Side-chain changes in an antibody Fv against a bacterial phosphatase domain

The site posed the problem of binding a strongly acidic surface and exposed hydrophobic groups at once. It lay on a bacterial phosphotyrosine protein phosphatase I domain-containing protein, where a glutamate-rich helix ran beside a loop bearing aromatic side chains. All structures and changes in binding came from computational modelling, and none was measured.

Target sequence: MRFLFVCTGNTCRSPIAERLARRLYPEHEWQSAGVMPLYELQPLSARVITEAGGSAEGFSGQDVHDLDLSQFDHVILIGETARNHSGPLPEGVGQHIWYIFDPYNAIGTDEERLEIYREAREEILSHLEELASELGLEKASAG

Starting Fv: VH: EVKLLESGPGLVAPSESLSITCTISGFSVSRHKMSWIRQPPGKGLEWLGVIGLLGTTTFNSLFKSRLSITRDNSKSQVFLEMDSLQTDDTAMYYCAKLVSEQAIDYWGQGTSVTVSS VL: EIVMTQSPKFMSTSIGDRVNITCKATQNVENYVTWYQQKPGQSPQALIFLASNRATGVPARFTGSGSGTDFTLTINNVKSEDLADYFCLQNYSLTLTFGSGTKLEIK

In silico complex, binder last:
Amino acid sequence: MRFLFVCTGNTCRSPIAERLARRLYPEHEWQSAGVMPLYELQPLSARVITEAGGSAEGFSGQDVHDLDLSQFDHVILIGETARNHSGPLPEGVGQHIWYIFDPYNAIGTDEERLEIYREAREEILSHLEELASELGLEKASAG
Amino acid sequence: EVKLLESGPGLVAPSESLSITCTISGFSVSRHKMSWIRQPPGKGLEWLGVIGLLGTTTFNSLFKSRLSITRDNSKSQVFLEMDSLQTDDTAMYYCAKLVSEQAIDYWGQGTSVTVSS
Amino acid sequence: EIVMTQSPKFMSTSIGDRVNITCKATQNVENYVTWYQQKPGQSPQALIFLASNRATGVPARFTGSGSGTDFTLTINNVKSEDLADYFCLQNYSLTLTFGSGTKLEIK
């Protein structure tokens, strides 16, 4: 199946979801986009992807409005801004909505902000596991 | 059926510490943020803090120096500790489950704490 | 810190009336406002999530509206069981803040 994660900037929540979903469910296609993209992956996003065994290499942000959404089986909207600005989904595309605090907005030292990114990653992984169970997706063997 | 049950000391002397245990059933505590809120008699709700999935805490700045929140997922428990209690810390103390946008969807029944000499 | 200013503090009303309770945020919180009802001697219970979405089992006479900084809970056709305190909560930031509350009394 083909999946799209959409958040506001495509620099934090949706790249983390994309890259960890690729590691955990490699038999499917995973992409991400933003409704107001910043195009560059945040360094702390790359850090928490790598810590969890995903790859941050080659990431490039994209605008959801430049995509043909009918090519996806499921679209996951992360946050109200993504939901309100992505427009109606084409008929036959599964819609899911995840509400996760945007760690881009975390305030504090780099270490304090990193902890907020790690919490967002774990929320993403929890939602991803629920989605996978609902859709019958098989996890890669991790031991 | 979600259940949150607070258990605390009832009565605390001034300058002493408070410890409250929240025991949870009906959902996997490891997948949710948990929060503590209090309500002084006849007054409004005061948010105390939240604990995330990895144990990261965020506290109300008015109480931050006196608070500790911890979790034990294997026992389905969350703990509140507060130091240096005074009489105006007298309140009903609630633990609460957060939904994904950090709103509270389930509250415990609360436990009454009286700070009196 | 985001402050939620709730009004009125007290309201006395009659059965069948329409009641409006407002909350005003010191900054834009989008639609991340939740309304709670606390009946006498009970814990609070959620009424409205995301400014306008009724929680499961909440009667349709409860409606929420607003976005940004100004929010309203409306109770249409007030009933005797609506005797309660009502609170808003902003859940936009990691640090949650409640409104001061509105005590609704039935004449």
């Amino acid at each position: 199946m083909r999946f799209l994660f959409v958040c506001t900037g495509n620099t934090c929540r949706s790249p983390i979801a994309e890259r960890l979903a690729r590691r955990l469910y490699p038999e499917h296609e995973w992409q991400s986009a933003g409704v107001m993209p910043l195009y560059e992956l945040q360094p702390l996003s790359a850090r928490v992807i790598t810590e969890a065994g995903g790859s941050a290499e080659g990431f490039s942000g994209q605008d959801v409005h430049d995509l043909d959404l009918s090519q996806f089986d499921h679209v996951i909207l992360i946050g109200e801004t993504a939901r309100n600005h992505s427009g109606p989904l084409p008929e036959g595309v599964g819609q899911h909505i995840w509400y996760i605090f945007d760690p881009y907005n975390a305030i504090g030292t780099d270490e304090e902000r990193l902890e907020i990114y790690r919490e967002a990653r774990e929320e993403i992984l929890s939602h991803l596991e629920e989605l996978a169970s609902e859709l019958g997706l098989e996890k890669a063997s991790a031991g | 059926e979600v259940k949150l049950l607070e258990s605390g000391p009832g009565l605390v002397a001034p300058s002493e510490s408070l410890s409250i245990t929240c025991t949870i059933s009906g959902f996997s505590v490891s997948r949710h943020k948990m929060s503590w809120i209090r309500q002084p008699p006849g007054k409004g709700l005061e948010w105390l803090g939240v604990i995330g999935l990895l144990g990261t805490t965020t506290f109300n700045s008015l109480f931050k120096s006196r608070l500790s929140i911890t979790r034990d997922n294997s026992k389905s428990q969350v703990f509140l500790e507060m130091d240096s209690l005074q009489t105006d810390d007298t309140a009903m103390y609630y633990c609460a489950k957060l939904v994904s946008e950090q709103a509270i969807d389930y509250w415990g029944q609360g436990t009454s704490v009286t700070v009196s000499s | 810190e985001i402050v939620m200013t709730q009004s009125p503090k007290f309201m006395s009303t009659s059965i069948g009336d329409r009641v409006n309770i407002t909350c005003k945020a010191t900054q834009n919180v989008e639609n991340y406002v939740t309304w709670y009802q606390q009946k006498p001697g009970q814990s609070p219970q959620a009424l409205i999530f995301l400014a306008s979405n009724r929680a499961t089992g909440v009667p349709a006479r409860f409606t929420g509206s607003g976005s940004g900084t100004d929010f309203t809970l409306t109770i249409n056709n007030v009933k005797s069981e609506d005797l309660a305190d009502y609170f808003c909560l902003q859940n936009y930031s990691l640090t949650l803040t409640f409104g001061s509350g509105t005590k609704l009394e039935i004449k």

Numbering was sequential along each chain and followed no antibody scheme. H: and L: mark the binder's heavy and light chains, and residues without a prefix belong to the target. Each candidate was built on, and compared with, the best design so far, called the parent.

Predicted affinity after L:L94M, in CDR-L3, stood about level with that of the parent, which was retained. Leucine had lain against Phe101 and Ile116, whereas methionine touched only Phe101. The Ile116 contact therefore appeared dispensable, at least with another hydrophobic side chain in place.

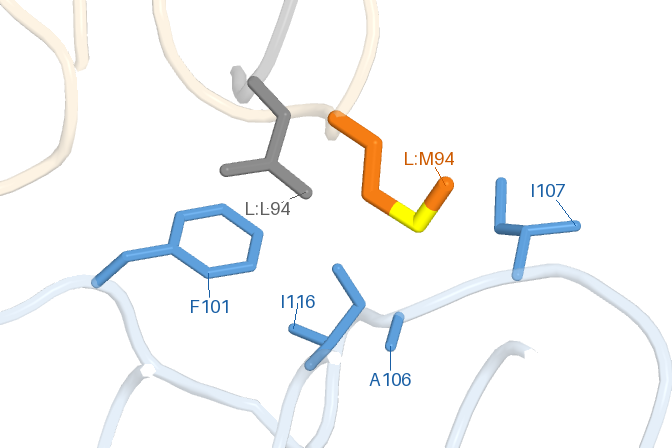
L:L94M near Phe101, Ala106, Ile107 and Ile116, with the old side chain gray, the new one orange and target residues blue. Here and below, any dashes link polar atoms that lie close in one sampled model; some don't hold up in repeat predictions, and the text doesn't count them.

The H:K33W candidate, changed in CDR-H1, was set against the parent, and its predicted binding was superior. Lysine had formed a salt bridge with Glu123. Tryptophan hydrogen-bonded to the same glutamate and also rested against Glu119. The indole probably gained by offering a broad packing surface while keeping a donor for the carboxylate. This candidate became the parent.

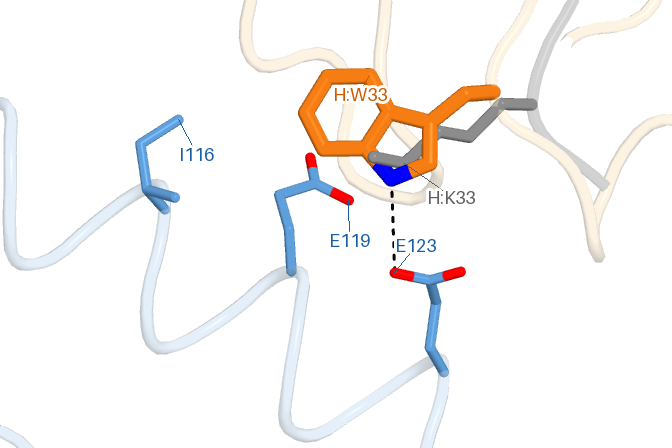
H:K33W with Ile116, Glu119 and Glu123.

With H:T58F, in CDR-H2, the modelled hold on the target loosened, and the change was dropped. Threonine had made no lasting contact, while phenylalanine reached Ile116. This added hydrophobic contact did not explain the decline.

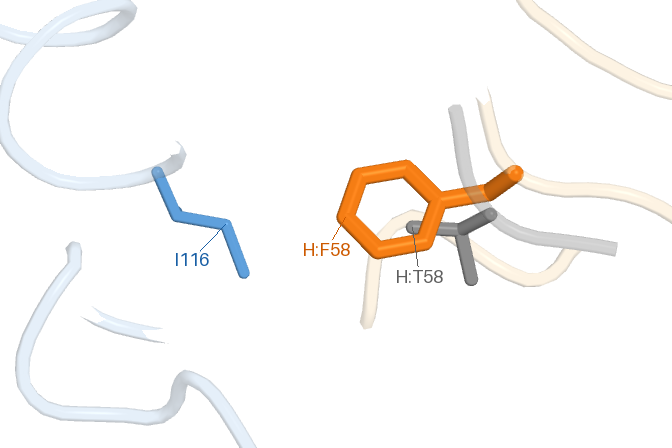
H:T58F with Ile116.

Judged against the parent, H:L53W in CDR-H2 conferred greatly diminished predicted binding and was discarded. Leucine had nestled against Glu122 and Glu123, with a backbone hydrogen bond to Glu119. Tryptophan kept that bond and the Glu123 contact but exchanged Glu122 for His127, and the Fv moved on the target. New polar contacts, including a salt bridge from H:Lys64 to Glu112, came at the expense of the H:Arg31 salt bridge to Glu129 and the contacts of H:Leu54 with Arg118 and H:Glu101 with Tyr99. The indole seemed a poor fit for the original arrangement.

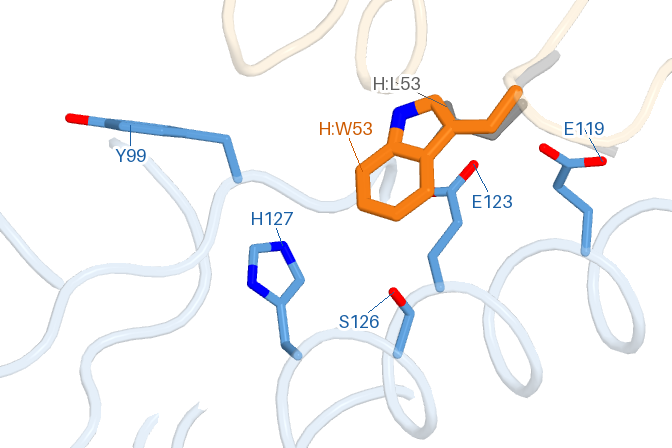
H:L53W with Tyr99, Glu119, Glu123, Ser126 and His127, the old binder laid onto the new pose.

Predicted affinity after H:L54A, at the next CDR-H2 position, fell far below that of the parent, which remained in place. Leucine had spanned Arg118, Glu119 and Glu122 and hydrogen-bonded to Glu119 through its backbone. The alanine candidate could not be placed reliably on the target. A methyl group was presumably too small to cover the aliphatic stems of these charged residues.

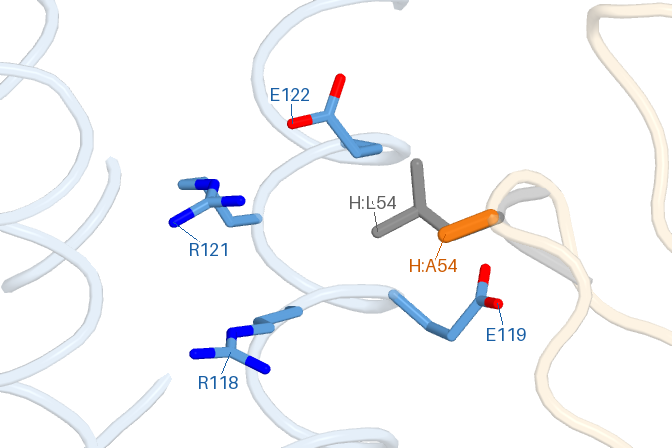
H:L54A laid onto the parent's pose, with Arg118, Glu119, Arg121 and Glu122.

The H:L53P candidate was far inferior to the parent in predicted binding and was set aside. Proline retained only the Glu123 contact, losing Glu122 and the backbone bond to Glu119, as expected of a residue with no amide hydrogen. The Fv again moved, and although H:Trp33 reached Ile116, the Glu129 salt bridge and the same Arg118 and Tyr99 contacts were lost. Since tryptophan had kept the backbone bond and also fared badly, the shape of leucine probably mattered too.

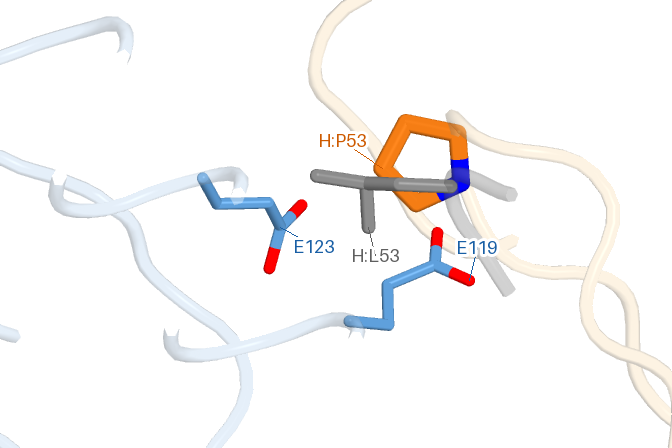
H:L53P with Glu119 and Glu123, the old binder laid onto the new pose.

With H:L54K, the predicted hold loosened sharply, and the parent was kept. No dependable bound arrangement emerged to replace leucine's contacts with Arg118, Glu119 and Glu122. Lysine might have paired with the glutamates, but Arg118 and Arg121 also lay nearby. Together with the alanine result, this suggested a need for nonpolar bulk despite the charged surroundings.

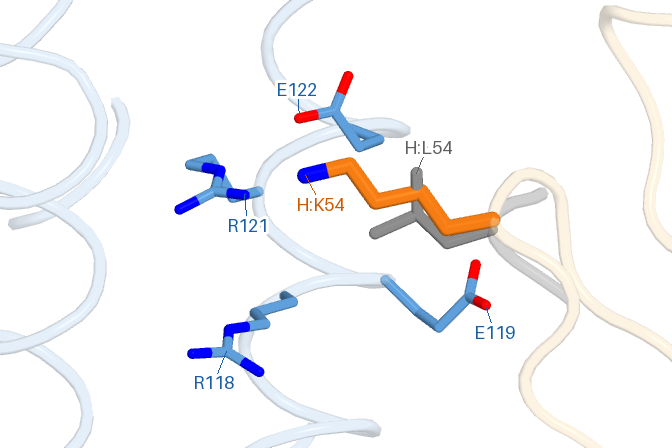
H:L54K laid onto the parent's pose, with Arg118, Glu119, Arg121 and Glu122.

Relative to the parent, H:T56Y/H:Q102F, in CDR-H2 and CDR-H3, greatly diminished the computed binding, and neither change was kept. H:Thr56 had lain against Glu119 and hydrogen-bonded to it through both backbone and side chain, whereas H:Gln102 had no persistent partner. The candidate's position on the target was uncertain. Losing the short threonine hydroxyl was a plausible cause, but the effects of the two aromatic rings could not be separated.

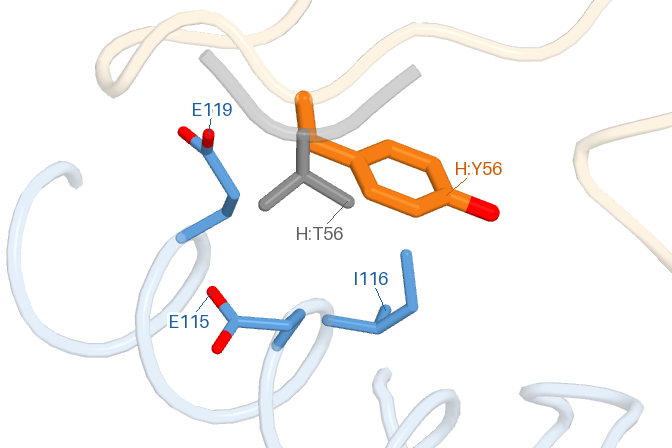
H:T56Y with Glu115, Ile116 and Glu119.

Predicted affinity after H:Q102V/L:L94V stood above that of the parent. H:Val102 met the Tyr99 ring, where glutamine had made no stable contact, and L:Val94 preserved leucine's contact with Phe101. The L:Tyr92 backbone also gained a hydrogen bond to Asn105. Compact hydrophobic side chains plausibly suited this aromatic loop, although neither change could be credited alone. Both were carried into the new parent.

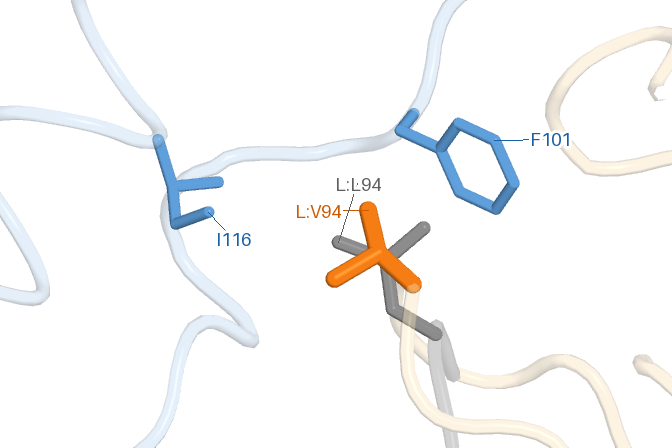
L:L94V with Phe101 and Ile116.

The H:E101Q candidate, changed in CDR-H3, proved superior to the parent in modelled binding. Glutamate had formed a salt bridge with Arg13 and touched Gly79 and Tyr99, whereas glutamine lay against Ile100 and Phe101. In CDR-L1, L:Glu30 gained a hydrogen bond to Thr81 and L:Asn31 engaged Glu80, while bonds from H:Ser100 to the Phe101 backbone and from the L:Tyr92 backbone to Asn105 disappeared. A neutral amide was probably easier to bury near Glu80 and Asp102, even at the cost of the salt bridge. This candidate became the parent.

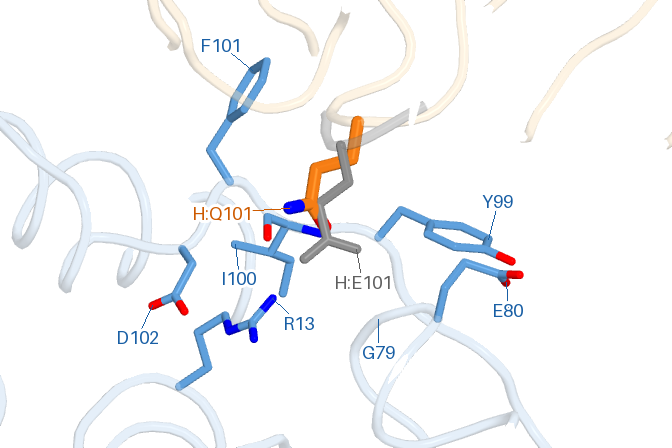
H:E101Q with Arg13, Gly79, Glu80, Tyr99, Ile100, Phe101 and Asp102.

With H:L53W, now made in this later parent, the predicted hold loosened, and leucine stayed. Tryptophan preserved leucine's contacts with Glu119, Glu122 and Glu123 and added Ser126. H:Thr56 also reached Glu115, and H:Ser100 bonded to the backbone of Tyr99 and Phe101. However, the H:Arg31 salt bridge to Glu129 was lost, as with every replacement of H:Leu53, suggesting that leucine helped keep that pair aligned.

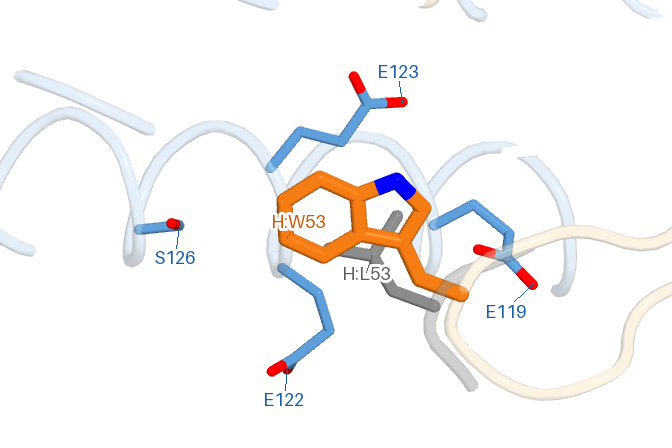
H:L53W with Glu119, Glu122, Glu123 and Ser126.

Judged against the parent, L:N53R in CDR-L2 conferred much weaker predicted binding and was not adopted. Asparagine had not consistently touched the target, and the arginine candidate yielded no trustworthy complex. Contacts offered no explanation, but added positive charge was evidently no guarantee of a predicted gain against this acidic protein.

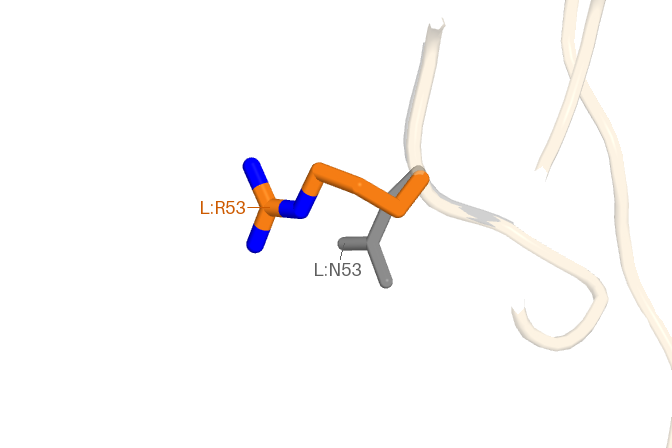
L:N53R laid onto the parent's pose, with no target residue close enough to be drawn.

Predicted affinity after L:S93P, in CDR-L3, stood far below that of the parent, which was unchanged. Serine had only grazed Phe101, and proline pressed against it more fully. In CDR-H3, however, H:Leu98 and H:Ser100 lost their contacts with that ring, and H:Ser100 lost its hydrogen bond to Glu123 while picking up Tyr99. The rigid proline may have disturbed how the two loops shared Phe101.

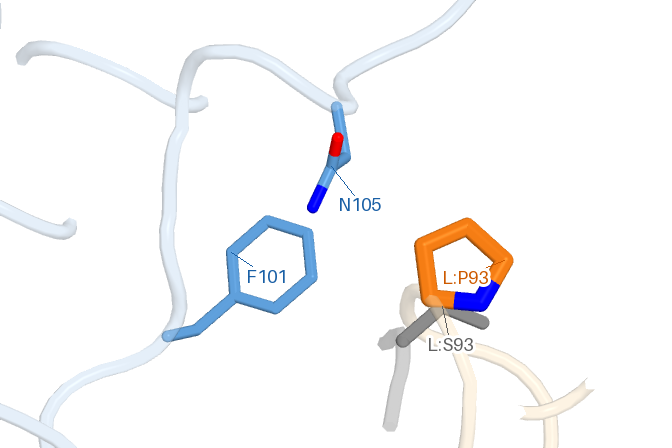
L:S93P with Phe101 and Asn105.

The H:A103G candidate, changed in CDR-H3, was essentially indistinguishable from the parent in computed binding and was not carried forward. Neither residue maintained contact with the target, so the methyl group appeared to contribute little.

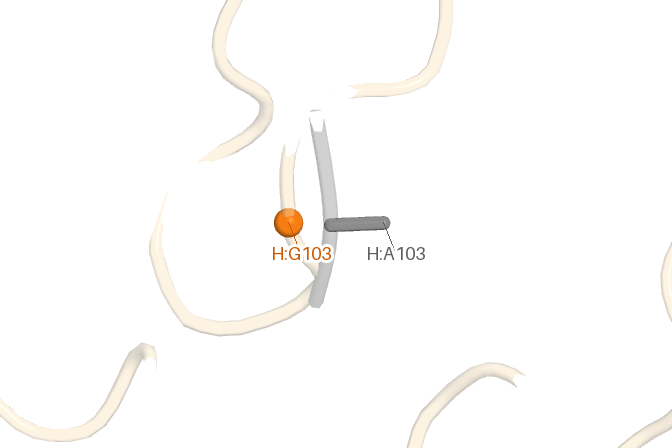
H:A103G, with no target residue close enough to be drawn.

With H:S100I, also in CDR-H3, the modelled hold loosened greatly, and the parent was retained. Serine had touched Phe101 and hydrogen-bonded to Glu123. Isoleucine contacted Tyr99, Ile100 and Phe101 but had no hydroxyl for the glutamate. H:Leu98 lost Phe101, H:Gln101 lost Ile100, and L:Tyr92 lost a hydrogen bond to Asn105. The larger branched side chain probably crowded its neighbours out of their contacts.

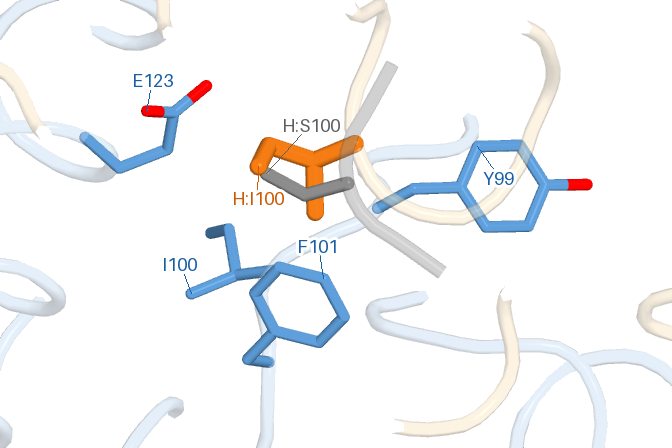
H:S100I with Tyr99, Ile100, Phe101 and Glu123.

The best design overall combined H:K33W/H:E101Q/H:Q102V/L:L94V. It was predicted to bind far better than the starting Fv, and its interface was modelled with confidence.

Final Fv: VH: EVKLLESGPGLVAPSESLSITCTISGFSVSRHWMSWIRQPPGKGLEWLGVIGLLGTTTFNSLFKSRLSITRDNSKSQVFLEMDSLQTDDTAMYYCAKLVSQVAIDYWGQGTSVTVSS VL: EIVMTQSPKFMSTSIGDRVNITCKATQNVENYVTWYQQKPGQSPQALIFLASNRATGVPARFTGSGSGTDFTLTINNVKSEDLADYFCLQNYSVTLTFGSGTKLEIK

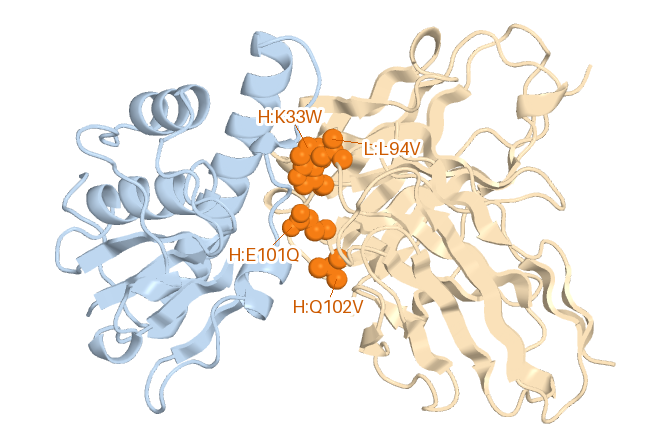
The final complex, with the target pale blue, the binder pale orange and side chains that differ from the start as orange spheres.

On the acidic helix, the predictions favored nonpolar cover combined with well-placed hydrogen-bond donors. H:Leu53 and H:Leu54 covered the stretch from Arg118 to Glu123, and every replacement tried at either position lowered predicted binding. The backbone from H:Leu53 to H:Thr56 and the threonine hydroxyl held Glu119. Glu123 was best served by the indole of H:Trp33 and the small hydroxyl side chain of H:Ser100, while H:Arg31 bonded to Ser126 and paired with Glu129 and Glu130.

Around Tyr99, Ile100 and Phe101, the predictions favored neutral glutamine at H:101 and, as a pair, valines at H:102 and L:94. H:Leu98 helped enclose Phe101, L:Tyr32 and L:Leu50 met Tyr99 and Glu80, and polar groups on L:Glu30, L:Asn31 and L:Tyr92 bonded to Thr81, Glu80 and Asn105, respectively. The predictions argued against proline at H:53 or L:93, extra bulk at H:53, H:58 or H:100, alanine or lysine at H:54, arginine at L:53, and the combination of aromatic rings at H:56 and H:102. New contacts alone did not ensure better predicted binding, particularly when the Glu129 salt bridge or the enclosure of Phe101 was given up for them.